# Reading a helical, lysine-flanked surface with a nanobody

The target is a PTS sugar transporter subunit IIA from Spirochaetales, part of a bacterial sugar-uptake system. The binder is a nanobody. Every structure and outcome below is computed, not measured in a laboratory.

Target sequence: MGETIELLSIEELIKNGGIFFNVKGDRPETVFKNILEKLSLPESVDKTNLYRELCQREELMSTAVGNGIAIPHPRYPLLTDTKDQRLVVCFLDKPVMMNPPDMRPVYVFFILLTSNTKTHLKILSQLAFLFQKPEFRHFLEQKPTEEALIKAIKQSMVVSSN

Starting nanobody: QVQLVESGGGLVQAGGSLRLSCAVSGRTSGINLMGWFRQAPGKEREFVATILVFNGYTLYADSVKGRFTISRDTAKNMVFLQMNSLKIEDTALYYCAVTNRHEDVEGFDEDDYDYWGQGTQVTVSS

Here is the predicted structure of the unmutated complex.
Amino acid sequence: MGETIELLSIEELIKNGGIFFNVKGDRPETVFKNILEKLSLPESVDKTNLYRELCQREELMSTAVGNGIAIPHPRYPLLTDTKDQRLVVCFLDKPVMMNPPDMRPVYVFFILLTSNTKTHLKILSQLAFLFQKPEFRHFLEQKPTEEALIKAIKQSMVVSSN
Amino acid sequence: QVQLVESGGGLVQAGGSLRLSCAVSGRTSGINLMGWFRQAPGKEREFVATILVFNGYTLYADSVKGRFTISRDTAKNMVFLQMNSLKIEDTALYYCAVTNRHEDVEGFDEDDYDYWGQGTQVTVSS
């Protein structure tokens, strides 16, 4: 199946997106502004439009999923090439209260940028599985480097079939 | 295991609306996707809509986008399908379905879903 060959792993998505530390902002909109200034994005992506779509999506309903994690994303997929899909990992300078389901302030954003709704759902399903694991969440709270995070993700996805 | 009971079907005129409900009971922890499928007479069962429990992300079949809305009540383990601007072509037996699987799921493929309800009939008349 061509679509299954084109789906990037969580590790590849993070490699495309990068990991950022001490990202400033006391609310999601400010964090989005600060991170977008640092990102390298495909030339087809208008950063001003991406900022607006992230903010508008967050205003509709918080993307906080509990355990200090949020998954901001645009209302609709903005990328045109499946190979450009990415997760931008942002460890925040200070936790942000974003109406989370468990009342825990958010310390990390996984900003998800996709090219179509079907792969978007598939990636979210995989993230849900990963974030349910207490060992992975504990490790994530230590704000690991990209290499360490990728290694931990690979380990967690394999052990899940145990 | 998991039991699903659909309700809310009936006879409605074209252009009308119906709201389907699905009550989910049993071992409901760990459910990943909750979806709606339908089967018209003489046709294969087809995808209508699904919702991801994790964060509420939705996916719709092209034929129903803009007319149907899937939603859920997390407190009551219920999933709903609001059907507006109904067409004669929407006449079908509507099934609720769920799965606990997170790996290798597309969401729109009926083979992704492990538990099914009995269905509720929706009939749209001219």

The site poses a mixed chemical problem. Target residues Val65, Ile71, Leu121, Leu124, Leu127, Ala128 and Phe129 offer greasy surface, while Lys118 and Lys122 add positive charge and Ser125 offers hydrogen bonding. A binder has to satisfy all three at once.

In the starting model, the binder's CDR1 and CDR2 supply mostly nonpolar and aromatic side chains: Leu33, Leu52, Phe54, Tyr57 and Leu59. Its CDR3 supplies His102 beside Phe129, Glu106 paired with Lys122, and Phe108 against Lys118. This design is the first template. Residues are numbered sequentially along each chain.

## 1. p.His102Tyr

Can a different aromatic ring serve in the middle of CDR3? Binder His102 lies against target Ala128 and Phe129, and its backbone hydrogen-bonds to Ser125.

Result: predicted binding is stronger, and Tyr102 joins the template. The listed contacts are unchanged, so they don't explain the gain; tyrosine's larger ring may simply cover the greasy surface better.

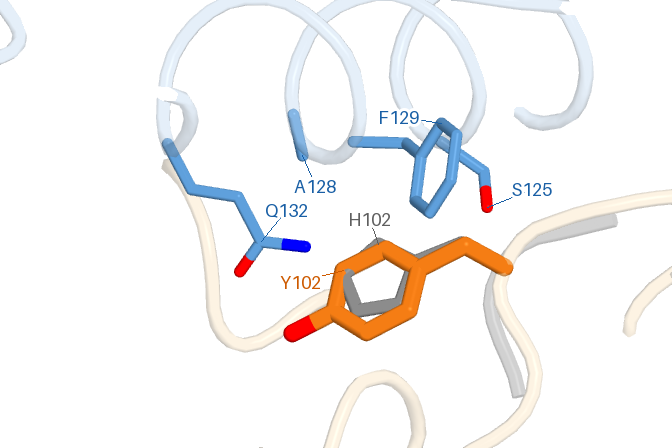
p.His102Tyr near target residues Ser125, Ala128, Phe129 and Gln132, with the old side chain in gray, the new one in orange and the target's residues in blue. These views use one predicted model apiece and draw its polar contacts as dashes; only those that persist from model to model count as bonds in the text.

## 2. p.Phe54Val/p.Asp104Gln

How much side chain does CDR2 need at position 54? Phe54 fills a nonpolar patch made by target Val65, Ile71, Leu127 and Ala128. The second replacement is in CDR3, where Asp104 has no steady target contact.

Result: the modelled interaction gets much weaker, and the template stays as it was. The model no longer places the binder with confidence. Valine is nonpolar but much smaller than phenylalanine, so lost coverage is a plausible cause, though the pair can't be separated.

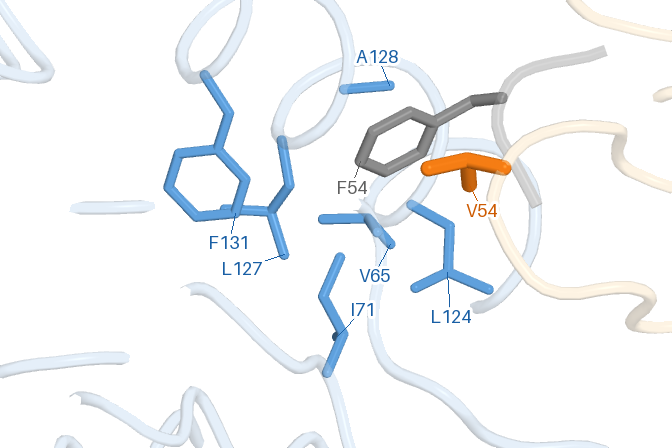
p.Phe54Val near target residues Val65, Ile71, Leu124, Leu127, Ala128 and Phe131.

## 3. p.Phe54Tyr/p.Asp104Lys/p.Phe108Pro

What if position 54 keeps its ring but gains a hydroxyl? Phe54 still sits among Val65, Ile71, Leu127 and Ala128. In CDR3, Asp104 again lacks a steady partner, while Phe108 rests against target Lys118.

Result: predicted affinity is far lower, so the template is kept. No reliable placement emerges for this variant. A polar hydroxyl may suit the nonpolar patch poorly, but lysine at 104 or proline at 108 could equally be responsible.

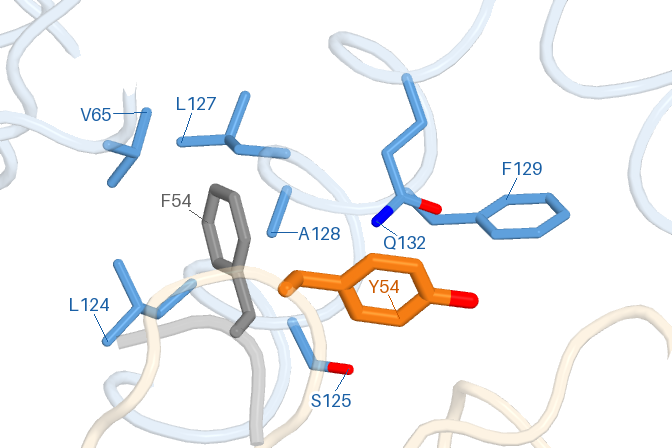
p.Phe54Tyr near target residues Val65, Leu124, Ser125, Leu127, Ala128, Phe129 and Gln132.

## 4. p.Asn55Ala/p.Val105Ile

Do two lightly engaged positions matter? Asn55 in CDR2 makes only marginal contact with target Met61, Val65, His73 and Leu124. Val105 in CDR3 is similarly peripheral to Lys122 and Ser125.

Result: predicted binding is much weaker, and neither replacement is carried forward. The binder's position becomes uncertain in the model. Such slight contacts don't account for so large a drop, and the variant doesn't show which change matters.

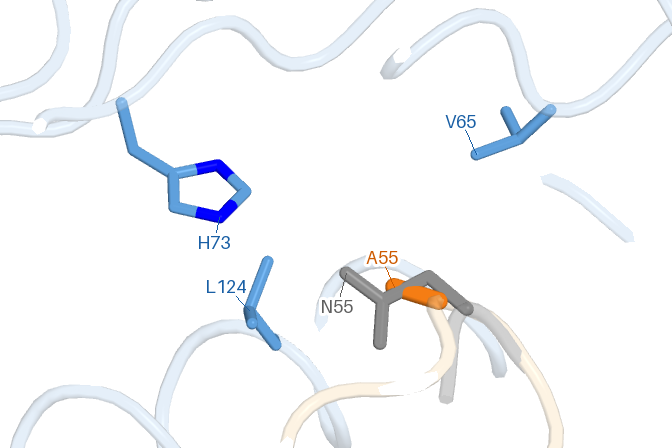
p.Asn55Ala near target residues Val65, His73 and Leu124.

## 5. p.Glu103Leu

Would a nonpolar side chain suit CDR3 position 103? Glu103 lies against target Phe129, an aromatic neighbor that offers its acid no opposite charge.

Result: the modelled interaction gets much weaker, and Glu103 remains in the template. Confidence in the binding pose is lost. Leucine should be at ease beside phenylalanine, so the contacts leave this result unexplained.

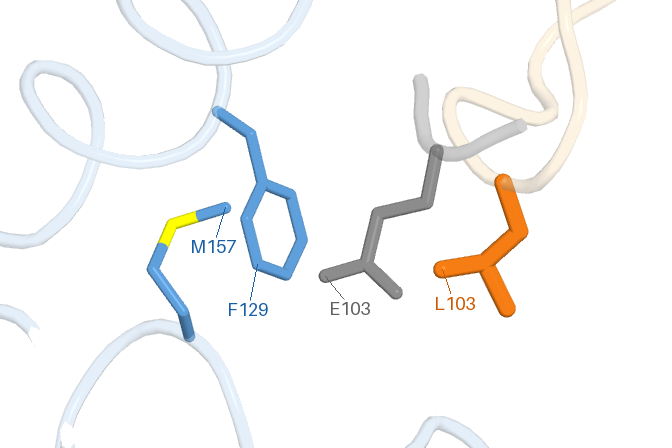
p.Glu103Leu, with the variant laid onto the earlier design's pose, near target residues Phe129 and Met157.

## 6. p.Tyr102Arg

Does position 102 need a ring, or will a long, charged chain do? Tyr102 covers Ala128 and Phe129, while its backbone hydrogen-bonds to Ser125.

Result: predicted affinity falls sharply, and Tyr102 stays. The model can't settle on a dependable pose. Arginine brings positive charge and no aromatic ring to a largely nonpolar spot, which probably hurts.

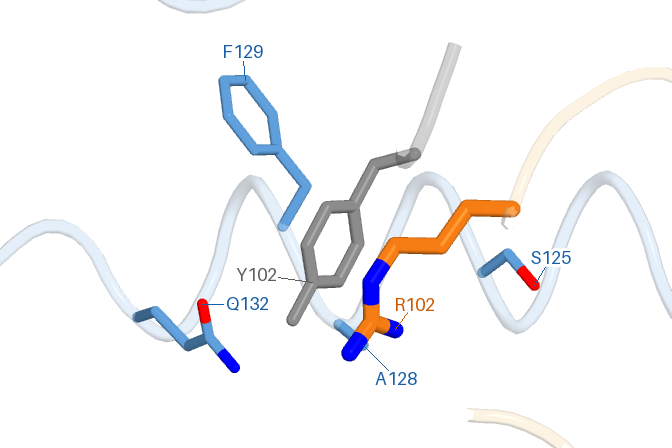
p.Tyr102Arg near target residues Ser125, Ala128, Phe129 and Gln132.

## 7. p.Asn32Leu/p.Leu52Phe/p.Val105Ala

Can the binder trade polarity for grease in CDR1 and reshape its neighbors too? Asn32 in CDR1 hydrogen-bonds to target Ser125. Leu52 in CDR2 sits against Leu124 and Ser125, and Val105 in CDR3 lies at the margin of Lys122 and Ser125.

Result: predicted binding is far weaker, so all three replacements are dropped. The interface is no longer modelled with confidence. Leucine can't make the side-chain hydrogen bond available to asparagine, a likely cost, but the other two changes may contribute.

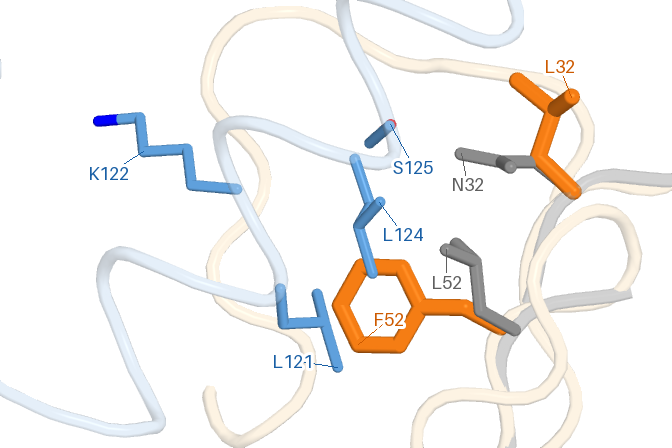
p.Asn32Leu and p.Leu52Phe, with the variant laid onto the earlier design's pose, near target residues Leu121, Lys122, Leu124 and Ser125.

## 8. p.Leu33Trp/p.Val105His/p.Glu106Asp

What follows from a larger ring in CDR1 and a shorter acid in CDR3? Leu33 lies against target Leu121. Val105 makes slight contact with Lys122 and Ser125, and Glu106 forms a salt bridge with Lys122.

Result: the modelled interaction is much weaker, and the template doesn't change. Again, no trustworthy pose is found. Aspartate keeps the negative charge, so tryptophan's bulk or histidine's polarity may be the greater burden, but this variant can't decide.

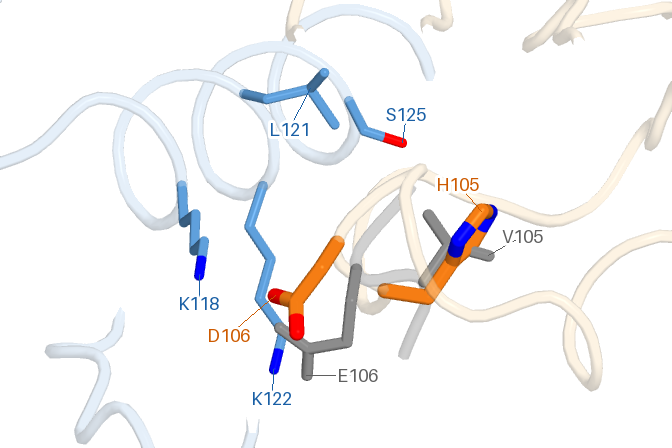
p.Val105His and p.Glu106Asp, with the variant laid onto the earlier design's pose, near target residues Lys118, Leu121, Lys122 and Ser125.

## 9. p.Tyr102His/p.Val105Gln/p.Phe108Val

Can histidine return to position 102 alongside two other CDR3 changes? Tyr102 covers Ala128 and Phe129, Val105 grazes Lys122 and Ser125, and Phe108 rests against Lys118.

Result: predicted affinity is far lower, and the template is retained. The variant's placement is unreliable. Histidine at 102 was already present in the starting design, so by itself it seems an unlikely cause of so large a loss; the contacts don't identify the culprit.

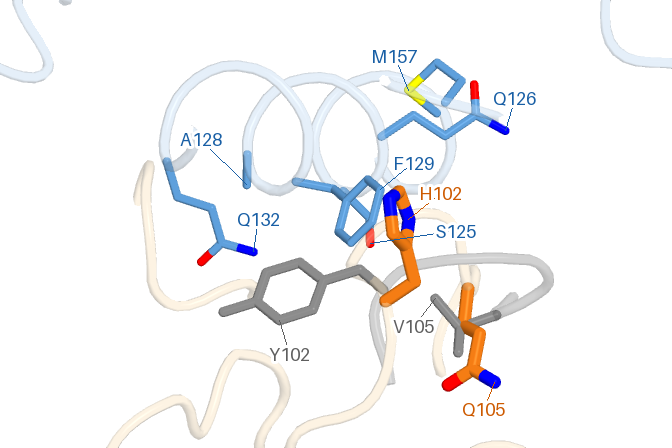
p.Tyr102His and p.Val105Gln, with the variant laid onto the earlier design's pose, near target residues Ser125, Gln126, Ala128, Phe129, Gln132 and Met157.

## 10. p.Asn100Phe/p.Arg101Lys/p.Glu103Leu

Does leucine at 103 behave differently when nearby CDR3 residues change too? Neither Asn100 nor Arg101 has a steady target contact, while Glu103 lies against Phe129.

Result: predicted binding is stronger, and all three replacements enter the template. Leu103 now meets Gln126 as well as Phe129, Lys101 only skims Ser125, and Phe100 still lacks a steady target partner. Nonpolar contact by Leu103 may help, but since that replacement failed alone, its new surroundings appear to matter.

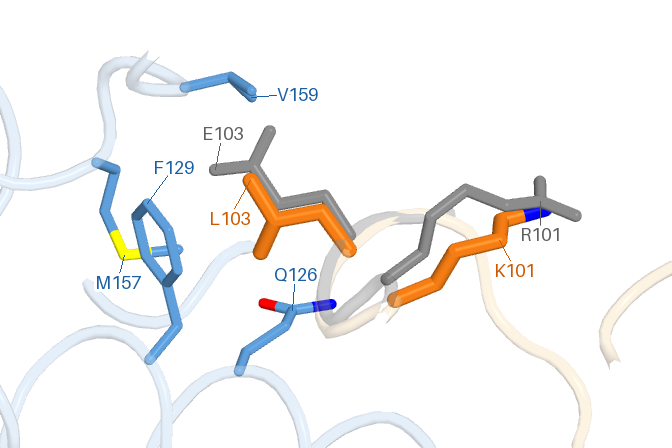
p.Arg101Lys and p.Glu103Leu near target residues Gln126, Phe129, Met157 and Val159.

## 11. p.Val105Tyr

Is there room for a ring at CDR3 position 105? Val105 makes only slight contact with target Lys122 and Ser125.

Result: the modelled interaction gets much weaker, leaving Val105 in the template. The model offers no confident placement. Tyrosine is far larger than valine, and its bulk may be hard to accommodate here.

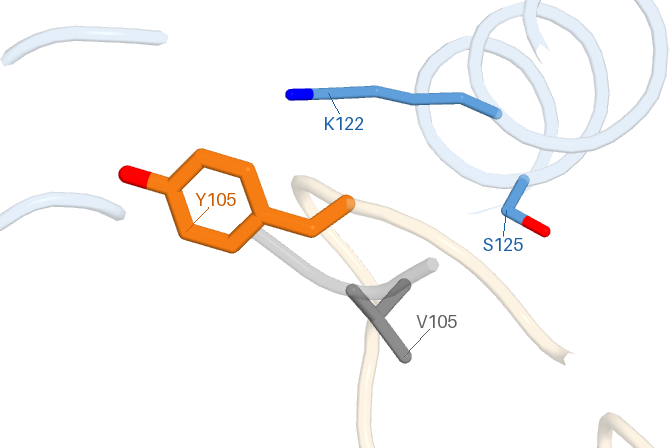
p.Val105Tyr near target residues Lys122 and Ser125.

## 12. p.Tyr57Gln

Can a polar, non-aromatic side chain replace Tyr57 in CDR2? The tyrosine spans target His120, Leu121 and Leu124.

Result: predicted affinity is far lower, and Tyr57 is kept. Gln57 finds no steady target contact, and the whole pose shifts; Phe54 loses Leu127, and Leu59 loses Thr117. Glutamine lacks the ring that covers the two leucines, a probable reason for the loss.

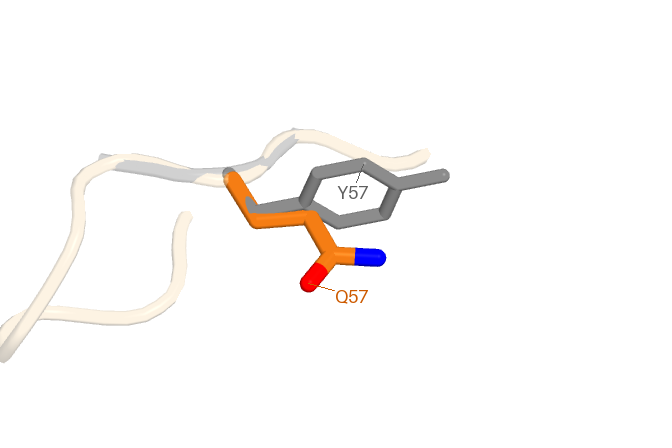
p.Tyr57Gln, with the old binder laid onto the new pose and no target residue close enough to be drawn.

## 13. p.Phe54Leu/p.Leu103Arg

Can leucine fill the CDR2 patch while arginine seeks polar partners from CDR3? Phe54 touches Val65, Ile71, Leu127, Ala128 and Phe131. Leu103 sits against Gln126 and Phe129.

Result: predicted binding is about the same, so the template stays put. Leu54 keeps Val65, Ile71 and Ala128 but loses Leu127 and Phe131. Arg103 hydrogen-bonds through its side chain to the backbone of Met157 and through its own backbone to Gln126, and Tyr102 gains a hydrogen bond to Gln132. New polar contacts may offset lost nonpolar ones, though the two effects aren't isolated.

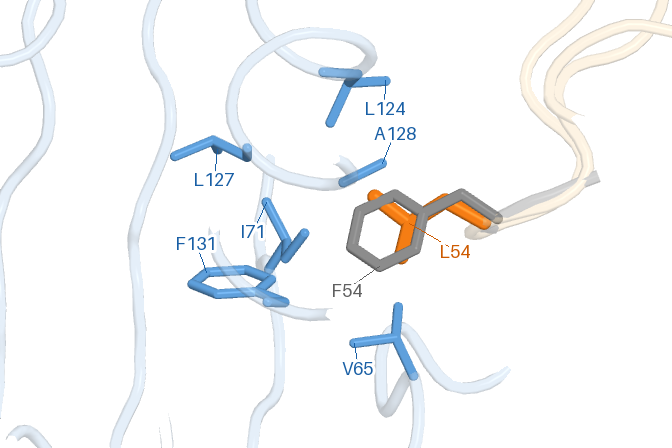
p.Phe54Leu near target residues Val65, Ile71, Leu124, Leu127, Ala128 and Phe131.

## 14. p.Tyr102Arg/p.Glu106Trp

What if CDR3 gives up both a ring at 102 and an acid at 106? Tyr102 covers Ala128 and Phe129; Glu106 pairs with Lys122.

Result: predicted binding is much weaker, and neither replacement is adopted. The model loses its confident pose. Arginine at 102 had the same effect alone, while tryptophan can't replace glutamate's salt bridge, so both may contribute.

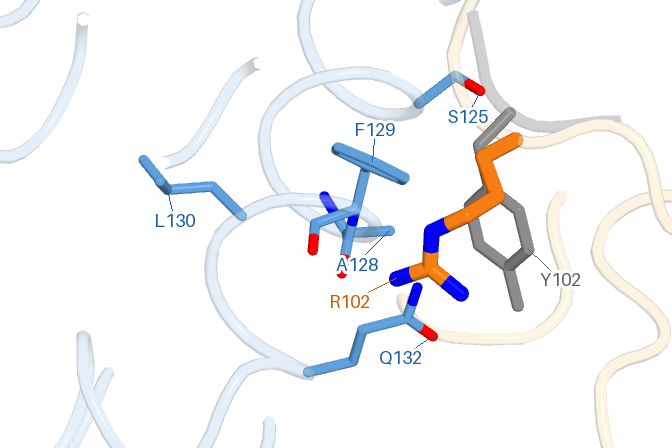
p.Tyr102Arg, with the variant laid onto the earlier design's pose, near target residues Ser125, Ala128, Phe129, Leu130 and Gln132.

## 15. p.Glu106Asp/p.Phe108Asp

Can two short acids serve the lysine-rich edge? In CDR3, Glu106 forms a salt bridge with Lys122, and Phe108 lies against Lys118.

Result: predicted affinity is higher, and both replacements join the template. Asp106 keeps the salt bridge with Lys122 and also touches Lys118, while Asp108 forms a new one with Lys118. Leu59 loses its contact with Lys118. Matching a second lysine with negative charge is the likeliest benefit, though the replacements were not tested separately.

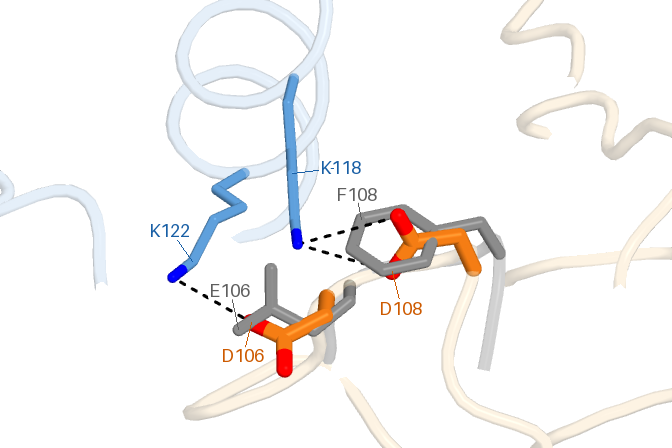
p.Glu106Asp and p.Phe108Asp near target residues Lys118 and Lys122.

## The final design

The best design overall is the last template, carrying p.Asn100Phe/p.Arg101Lys/p.His102Tyr/p.Glu103Leu/p.Glu106Asp/p.Phe108Asp. Its predicted binding is far stronger than the starting design's, with a confidently modelled interface.

Final nanobody: QVQLVESGGGLVQAGGSLRLSCAVSGRTSGINLMGWFRQAPGKEREFVATILVFNGYTLYADSVKGRFTISRDTAKNMVFLQMNSLKIEDTALYYCAVTFKYLDVDGDDEDDYDYWGQGTQVTVSS

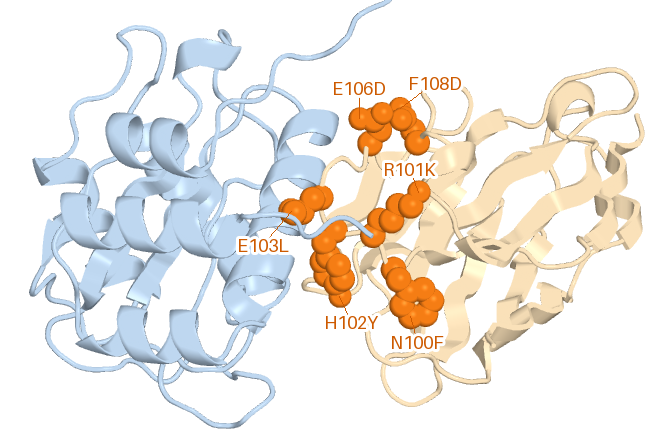
The whole final complex, with the target in pale blue, the binder in pale orange and the side chains that differ from the start as orange spheres.

## What this target wants from a binder

The predictions favor aromatic and nonpolar cover over the greasy surface, with acids at its lysine edge. In CDR2, Tyr57 is the clearest requirement, since glutamine alone disrupts the pose. Position 54 favors a large nonpolar side chain: phenylalanine works, and leucine is tolerated alongside Arg103. Valine and tyrosine appear only in failed combinations, so the case against them is less certain.

In CDR3, position 102 favors tyrosine over histidine, and arginine is best avoided. Leucine at 103 is favored only with the changes at 100 and 101. Val105 is best left alone: tyrosine fails by itself, and every other replacement there sits in a failed combination. Aspartates at 106 and 108 together suit Lys122 and Lys118.

Asn32, Leu33, Leu52 and Asn55 are sensible to keep, but their replacements were never tested in isolation. The broader lesson is that a side chain's value depends on its neighbors as well as on the target surface it meets.